# Editing a minibinder against a GNAT acetyltransferase

The target is a GNAT family acetyltransferase from Priestia.

Target sequence: MKTEVRLLTDEDLKEAAIIYTNVFSARPWNEPWSINTAYARLYDISKTPGYIGIGYFHSENNKLTGFIVGNEEQWANYKTFYVNEICVLSSTQQTGIGTSFYLSLTSYLYKKK

Starting binder: PKRYRFPATEEGLEKMDAAISEALMKLANAPKRKRLIINISDKLTDANGEEYYDVEIEFPDDQ

Co-folded model of the target and the binder:
Amino acid sequence: MKTEVRLLTDEDLKEAAIIYTNVFSARPWNEPWSINTAYARLYDISKTPGYIGIGYFHSENNKLTGFIVGNEEQWANYKTFYVNEICVLSSTQQTGIGTSFYLSLTSYLYKKK
Amino acid sequence: PKRYRFPATEEGLEKMDAAISEALMKLANAPKRKRLIINISDKLTDANGEEYYDVEIEFPDDQ
């Protein structure tokens, strides 16, 4: 399976909300999300100062399969990144593929271009 | 919290990525919601002129 990692756009948040709802409404979390309330949460995160959202997309159909959203703050000579949400479809949790997704975050935490 | 020092080399950055990836994977698979905080320093230089990053990875709820 070929994948692409990139920054989430505002348009991606609708797809992210569907994934978020499916994942966190199921075991073991069993949280009472709807697509609308999940979208509201992700939208609010996306408007937080220092926001960074990263998505994991299937290359052939461009479907979102996982994401990380959080915010970065300056603290002395450190950047502190708070992971606000992480969400990965169980069908994409294969060895190597999940690691590739997580490996891209460090680049964004240092390379803000 | 786990504390690391990574050389600012290709190999050092690969190890930094691996440490952060492990923490993210642990978070993604956690059966209860947890907080994860990742602290990464600016690029620093030691007394010998070698560049590095200090990194701290925290799961504050695991205390």

Every structure and effect described here comes from computer prediction, and none has been measured.

## Step 1: Lys26→Arg

Problem: Lys26, in the binder's helix, makes no lasting contact with the target. Should Lys26→Arg bind worse than the parent, meaning the best design so far?

Solution: No, it is predicted to bind about as well, and the parent stays. Arginine finds no steady partner either, so exchanging positive side chains here probably matters little.

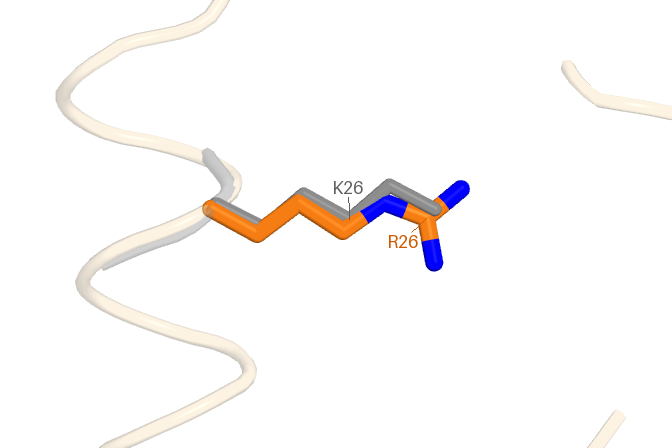
Lys26→Arg, with the old side chain gray and the new one orange; target residues, blue in these close-ups, are too distant to be drawn. These views use one predicted model apiece and draw its polar contacts as dashes; some don't hold up in repeat predictions, and the text doesn't count them.

## Step 2: Asp42→Leu

Problem: The binder's loop residue Asp42 forms a backbone hydrogen bond with target Asn77. What happens to binding with Asp42→Leu?

Solution: Predicted binding falls sharply. Leucine keeps the bond and adds contact with Asn77, so the contacts do not explain the loss. Aspartate may better suit the loop's shape or polar surroundings.

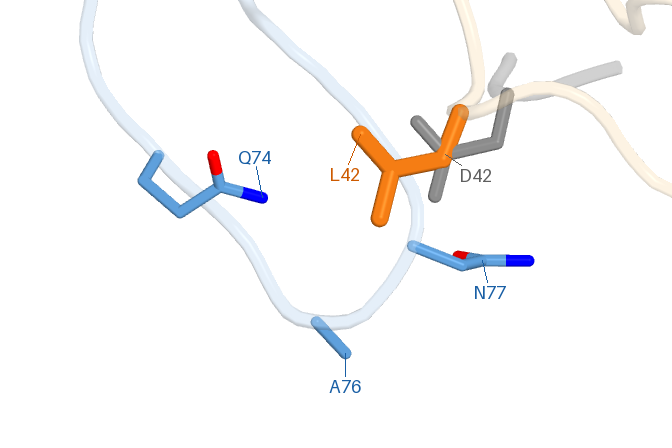
Asp42→Leu beside target Gln74, Ala76 and Asn77.

## Step 3: Asp17→Glu and Ser41→Ala

Problem: In the binder's helix, Asp17 touches target Leu103 and Thr106, hydrogen bonding to the latter. Ser41, in the binder's second strand, rests against target Tyr78. Are Asp17→Glu and Ser41→Ala together likely to reinforce the interaction?

Solution: No, it is likely left as is, and neither edit is kept. Both positions retain their neighbors, and binder Ile38 gains contact with target Phe81. The hydrogen bond to Thr106 disappears, suggesting it is dispensable.

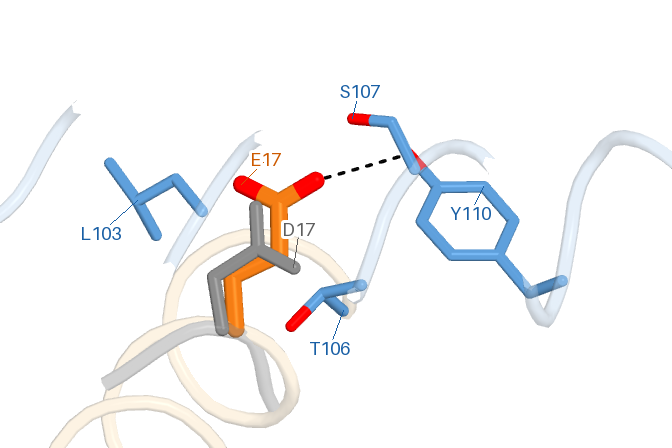
Asp17→Glu with target Leu103, Thr106, Ser107 and Tyr110.

## Step 4: Leu36→Lys

Problem: Leu36, in the binder's second strand, meets target Val83 through both backbone hydrogen bonding and side-chain contact. Should Leu36→Lys bind worse than the parent?

Solution: Yes, it is predicted to bind far worse. The backbone pairing survives, but the side chain leaves Val83, and binder Leu24 loses target Ile86. A flexible, charged side chain is probably a poor substitute in this hydrophobic spot.

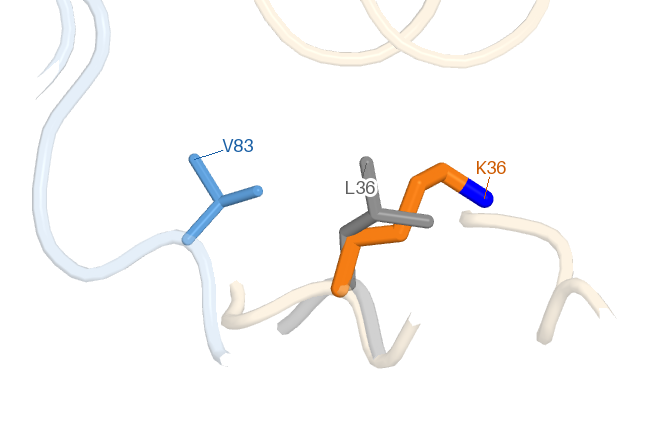
Leu36→Lys next to target Val83.

## Step 5: Leu24→Ile

Problem: From the binder's helix, Leu24 reaches among target Ile68, Val83, Ile86, Tyr102 and Leu105. What does Leu24→Ile do to binding?

Solution: It likely drops steeply. Isoleucine loses Val83 and Leu105. It is just as greasy as leucine but branches closer to the backbone, so this pocket seems to select for shape.

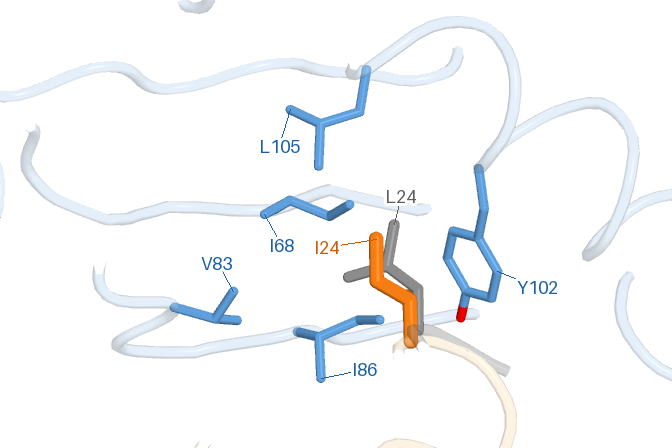
Leu24→Ile among target Ile68, Val83, Ile86, Tyr102 and Leu105.

## Step 6: Ile37→His

Problem: Ile37, in the binder's second strand, lies against target Tyr82. Is Ile37→His likely to strengthen the interaction?

Solution: No, it is likely undermined. Histidine still touches Tyr82, while binder Ser21 gains a hydrogen bond to target Tyr102's backbone and binder Ile38 meets target Phe81. These gains do not account for the decline; isoleucine's hydrophobicity and preference for strands may be missed.

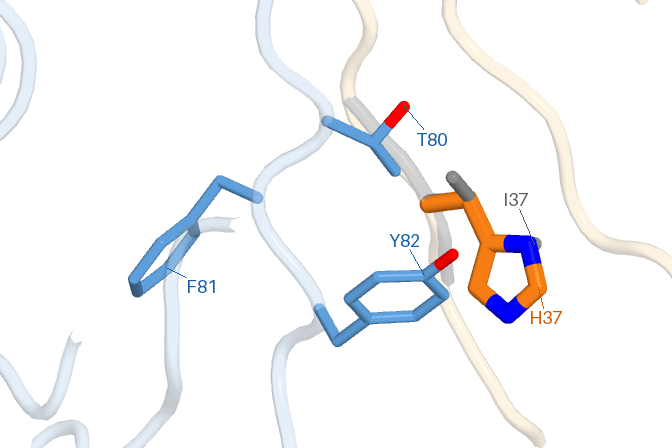
Ile37→His with target Thr80, Phe81 and Tyr82.

## Step 7: Leu44→Met

Problem: Leu44, in the binder's third strand, only grazes target Asn77. Should Leu44→Met bind worse than the parent?

Solution: No, it is predicted to bind better, and it becomes the parent. Methionine also just brushes Asn77, so no clear new contact explains the gain. Its flexible, unbranched chain may settle more easily at this edge.

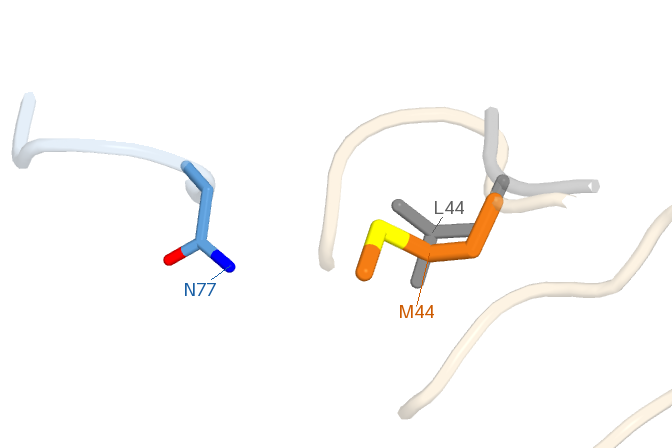
Leu44→Met near target Asn77.

## Step 8: Leu27→Asn and Ile38→Ala

Problem: The binder's helix residue Leu27 touches target Val83 and Ile86, and its strand residue Ile38 pairs backbones with target Phe81. What happens with Leu27→Asn and Ile38→Ala?

Solution: Predicted binding goes far down, and the binder cannot be placed reliably. Both edits remove hydrocarbon, which could weaken the interface or the binder's fold, but their effects cannot be separated.

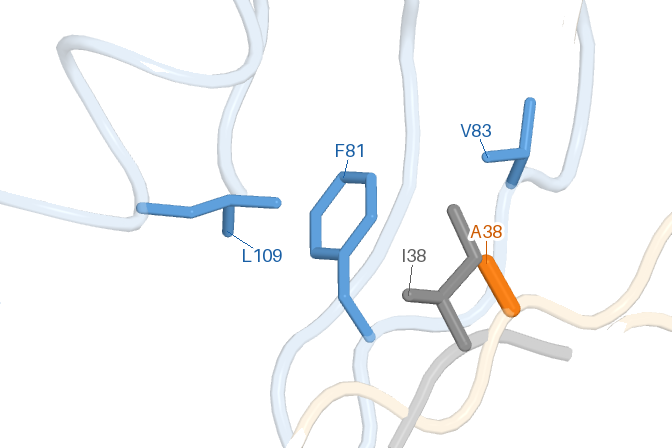
Ile38→Ala with target Phe81, Val83 and Leu109.

## Step 9: Leu27→Trp

Problem: The parent's Leu27 sits against target Val83 and Ile86. Is Leu27→Trp alone likely to reinforce the interaction?

Solution: No, it is likely badly undermined. The modelled arrangement is too uncertain to read contacts from. Tryptophan's rigid double ring may be too wide for the space.

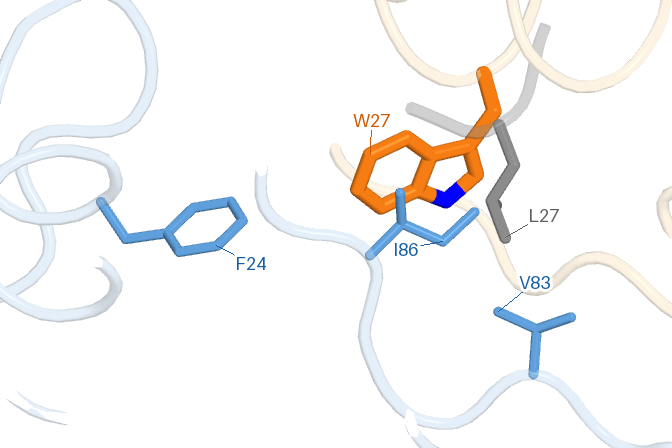
Leu27→Trp with target Phe24, Val83 and Ile86.

## Step 10: Leu36→Lys

Problem: In the parent carrying Met44, Leu36 still pairs with and leans on target Val83. Should Leu36→Lys bind worse in this background?

Solution: Yes, far worse by prediction. Lysine again keeps only the backbone pairing. Binder Ile20 and Arg35 gain target Tyr110 and Tyr82, respectively, while binder Leu24 and Asp42 lose close contact with target Leu105 and Asn77. The new contacts apparently cannot replace leucine's fit.

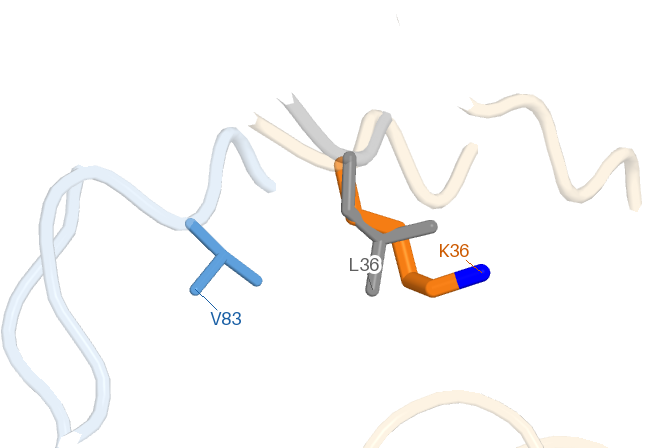
Leu36→Lys beside target Val83.

## Step 11: Ala28→Ser and Leu36→Gln

Problem: Ala28, in the binder's helix, touches target Ile86 and Tyr102, and binder Leu36 adjoins target Val83. How does binding respond to Ala28→Ser with Leu36→Gln?

Solution: It likely falls a long way. Serine keeps Ile86 and hydrogen bonds to Tyr102, and glutamine keeps both links to Val83, but binder Leu24 loses Ile86. Polar groups may be costly on this hydrophobic patch, though neither edit is tested alone.

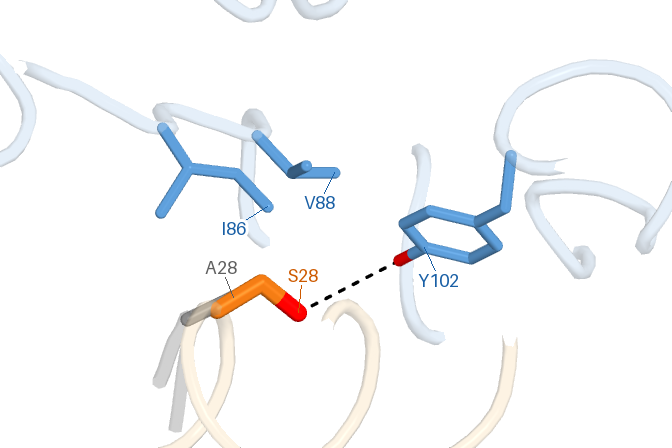
Ala28→Ser with target Ile86, Val88 and Tyr102.

## Step 12: Leu24→Trp

Problem: Binder Leu24 occupies the pocket lined by target Ile68, Val83, Ile86, Tyr102 and Leu105. Is Leu24→Trp likely to strengthen the interaction?

Solution: No, it is likely much weakened, and no dependable bound structure emerges. Tryptophan probably overfills the pocket. Together with the isoleucine result, this points to a need for leucine's size and shape.

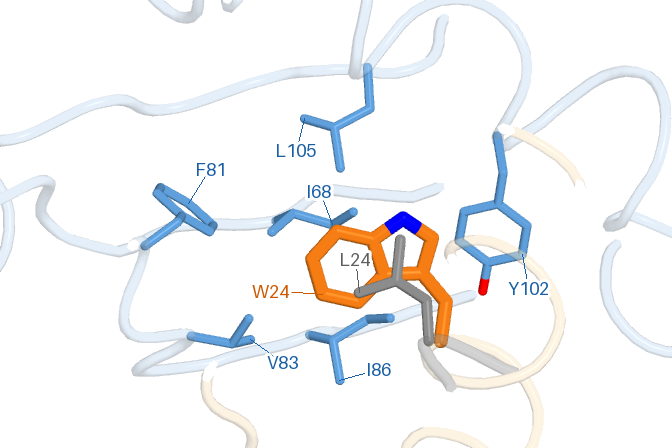
Leu24→Trp among target Ile68, Phe81, Val83, Ile86, Tyr102 and Leu105.

## Step 13: Leu36→Phe

Problem: Binder Leu36 contacts target Val83 by backbone and side chain. Should Leu36→Phe bind worse than the parent?

Solution: Yes, it is expected to bind much worse. Phenylalanine preserves both contacts, yet binder Leu24, Met25 and Ala28 all lose target Tyr102, which binder Asp17 now touches. The ring may displace the binder's helix, so hydrophobicity alone seems insufficient.

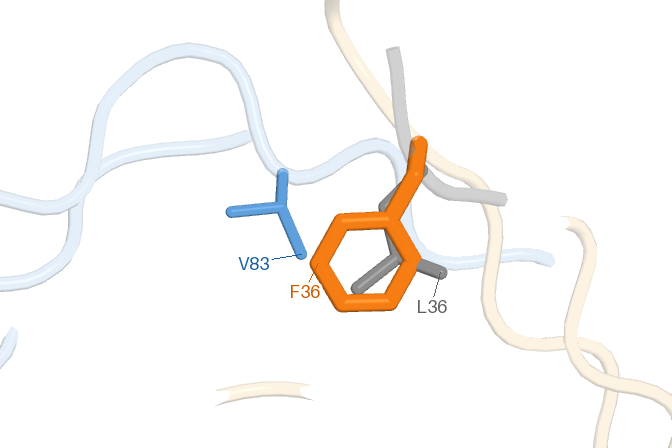
Leu36→Phe against target Val83.

## Step 14: Met16→Arg

Problem: Met16, in the binder's helix, rests on target Tyr110. What happens to binding with Met16→Arg?

Solution: It likely goes up, and this variant becomes the parent. Arginine only skims Tyr110, which binder Ile20 now contacts. Binder Asp17 loses its hydrogen bond to target Thr106, and binder Leu24 loses target Leu105. The cause is unclear, though a charged residue may be comfortable at this rim while Ile20 covers the ring.

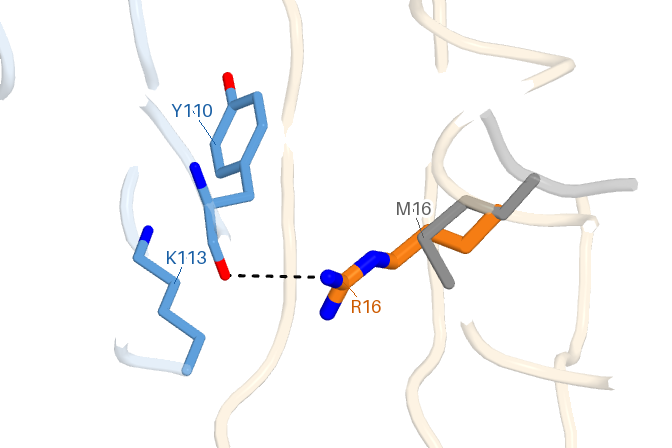
Met16→Arg near target Tyr110 and Lys113.

## Step 15: Met44→Leu

Problem: Binder Met44 lies at the fringe of target Asn77. Is Met44→Leu, restoring the original residue, likely to reinforce the interaction?

Solution: No, it is likely undermined, so Met44 stays. Leucine has no stable target contact. Binder Arg16, Asp17 and Leu24 regain their links to target Tyr110, Thr106 and Leu105, but binder Ile20, Leu24 and Asp42 lose close contact with target Tyr110, Ile68 and Asn77. Methionine wins in both backgrounds, perhaps by influencing how the binder sits.

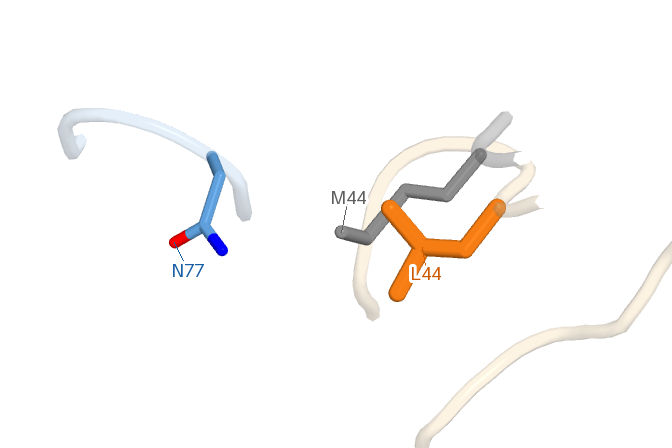
Met44→Leu near target Asn77.

## Step 16: Leu36→Tyr

Problem: Leu36 still joins the binder's strand to target Val83 by backbone and side chain. Should Leu36→Tyr bind worse than the parent?

Solution: Yes, the predicted loss is large. Tyrosine holds the backbone pairing but gives up side-chain contact with Val83, which binder Ile38 picks up. As with phenylalanine, the ring probably fits poorly.

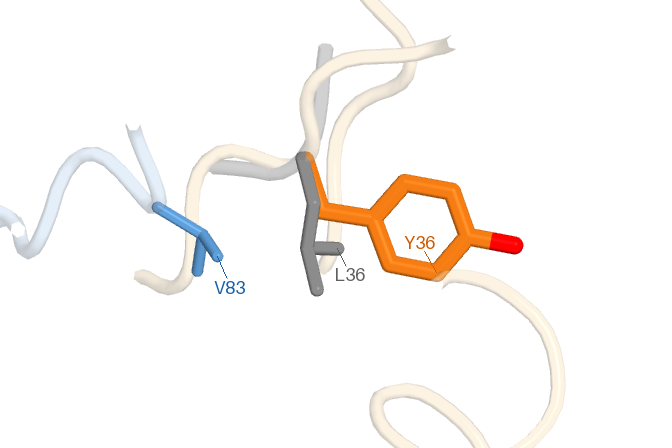
Leu36→Tyr beside target Val83.

## Step 17: Ile20→Leu

Problem: Ile20, in the binder's helix, touches target Thr106 and Tyr110. What does Ile20→Leu do to binding?

Solution: It likely goes down. Leucine keeps both neighbors, while binder Asp54 loses target Tyr78. The local contacts offer no explanation, though isoleucine's branching may match the target's helix better.

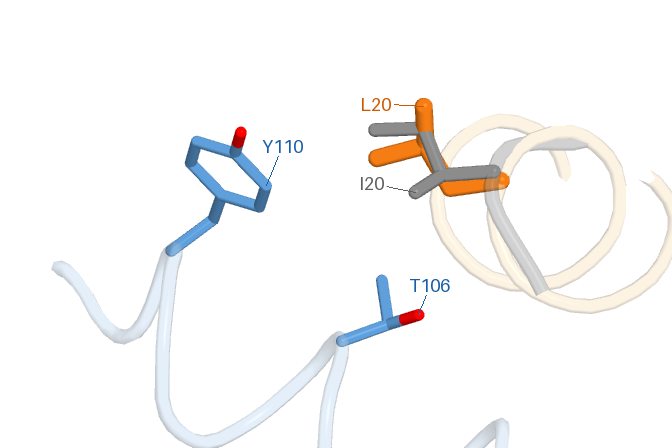
Ile20→Leu with target Thr106 and Tyr110.

## Step 18: Leu27→Lys and Asn39→Thr

Problem: Binder Leu27 touches target Val83 and Ile86. Asn39, in the binder's second strand, touches and hydrogen bonds to target Thr80. Are Leu27→Lys and Asn39→Thr likely to strengthen the interaction?

Solution: Yes, it is likely reinforced, and both edits enter the parent. Lysine keeps both neighbors, plausibly using its hydrocarbon stem while its charge reaches water. Threonine, which favors strands, keeps the hydrogen bond and now leans on target Tyr78. Binder Arg33 loosens against target Glu31, and binder Asp54 leaves Tyr78. Either edit, or both, could supply the gain.

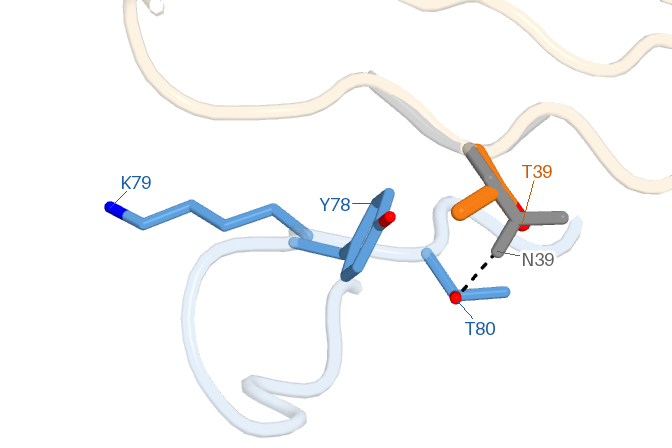
Asn39→Thr with target Tyr78, Lys79 and Thr80.

## Step 19: Leu36→Tyr

Problem: With Lys27 and Thr39 present, binder Leu36 retains both contacts with target Val83. Should Leu36→Tyr bind worse than this parent?

Solution: Yes, it is predicted to bind far worse. Tyrosine makes no steady target contact. Binder Ile38 switches its backbone pairing from target Phe81 to Val83, binder Thr39 loses target Tyr78 and Thr80, and binder Arg16 gains target Tyr110. The strand appears to slip out of register, perhaps because the ring cannot fit in leucine's place.

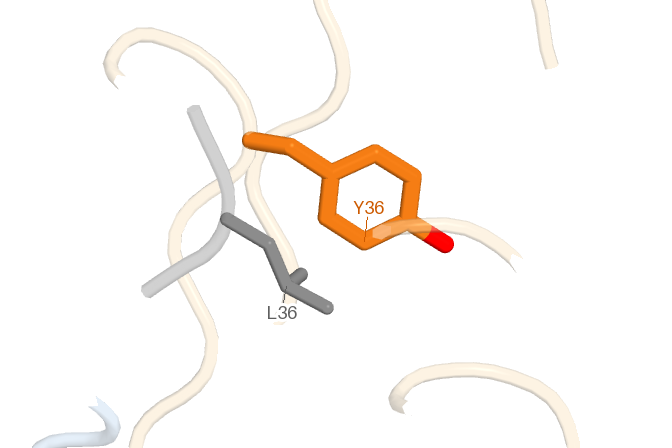
Leu36→Tyr, with the old binder laid onto the new pose and no target residue near enough to draw.

## What this target wants from a binder

The best design comes from step 18 and carries Met16→Arg, Leu27→Lys, Asn39→Thr and Leu44→Met. It is predicted to bind far better than the start, with a confidently modelled interface.

Final binder: PKRYRFPATEEGLEKRDAAISEALMKKANAPKRKRLIITISDKMTDANGEEYYDVEIEFPDDQ

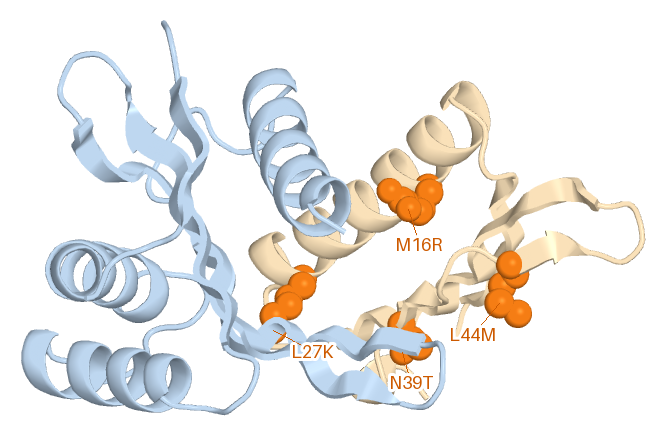
The whole final complex, with the target pale blue, the binder pale orange and side chains that differ from the start as orange spheres.

The predictions favor a binder strand paired with the target's edge: binder Leu36, Ile38, Ile40 and Asp42 make backbone hydrogen bonds to target Val83, Phe81, Lys79 and Asn77, respectively. Position 36 needs leucine's compact hydrophobic shape, as every replacement tried fares far worse. Isoleucine is preferred over histidine at 37, against target Tyr82, and aspartate over leucine at 42.

On the binder's helix, the predictions favor Leu24 among target Ile68, Val83 and Ile86, and Ile20 against target Thr106 and Tyr110. Position 27 accepts leucine or, alongside Thr39, lysine. In the binder's loop, Arg33 forms salt bridges with target Glu31 and Glu85 and a hydrogen bond with target Tyr20, although no edit tests its importance.

Predicted gains come from Arg16 and Met44 at the margins and from the Lys27 and Thr39 pair. The edits to avoid are bulky rings at binder positions 24, 27 and 36, polar side chains at 36, and even swaps between leucine and isoleucine at 20 and 24.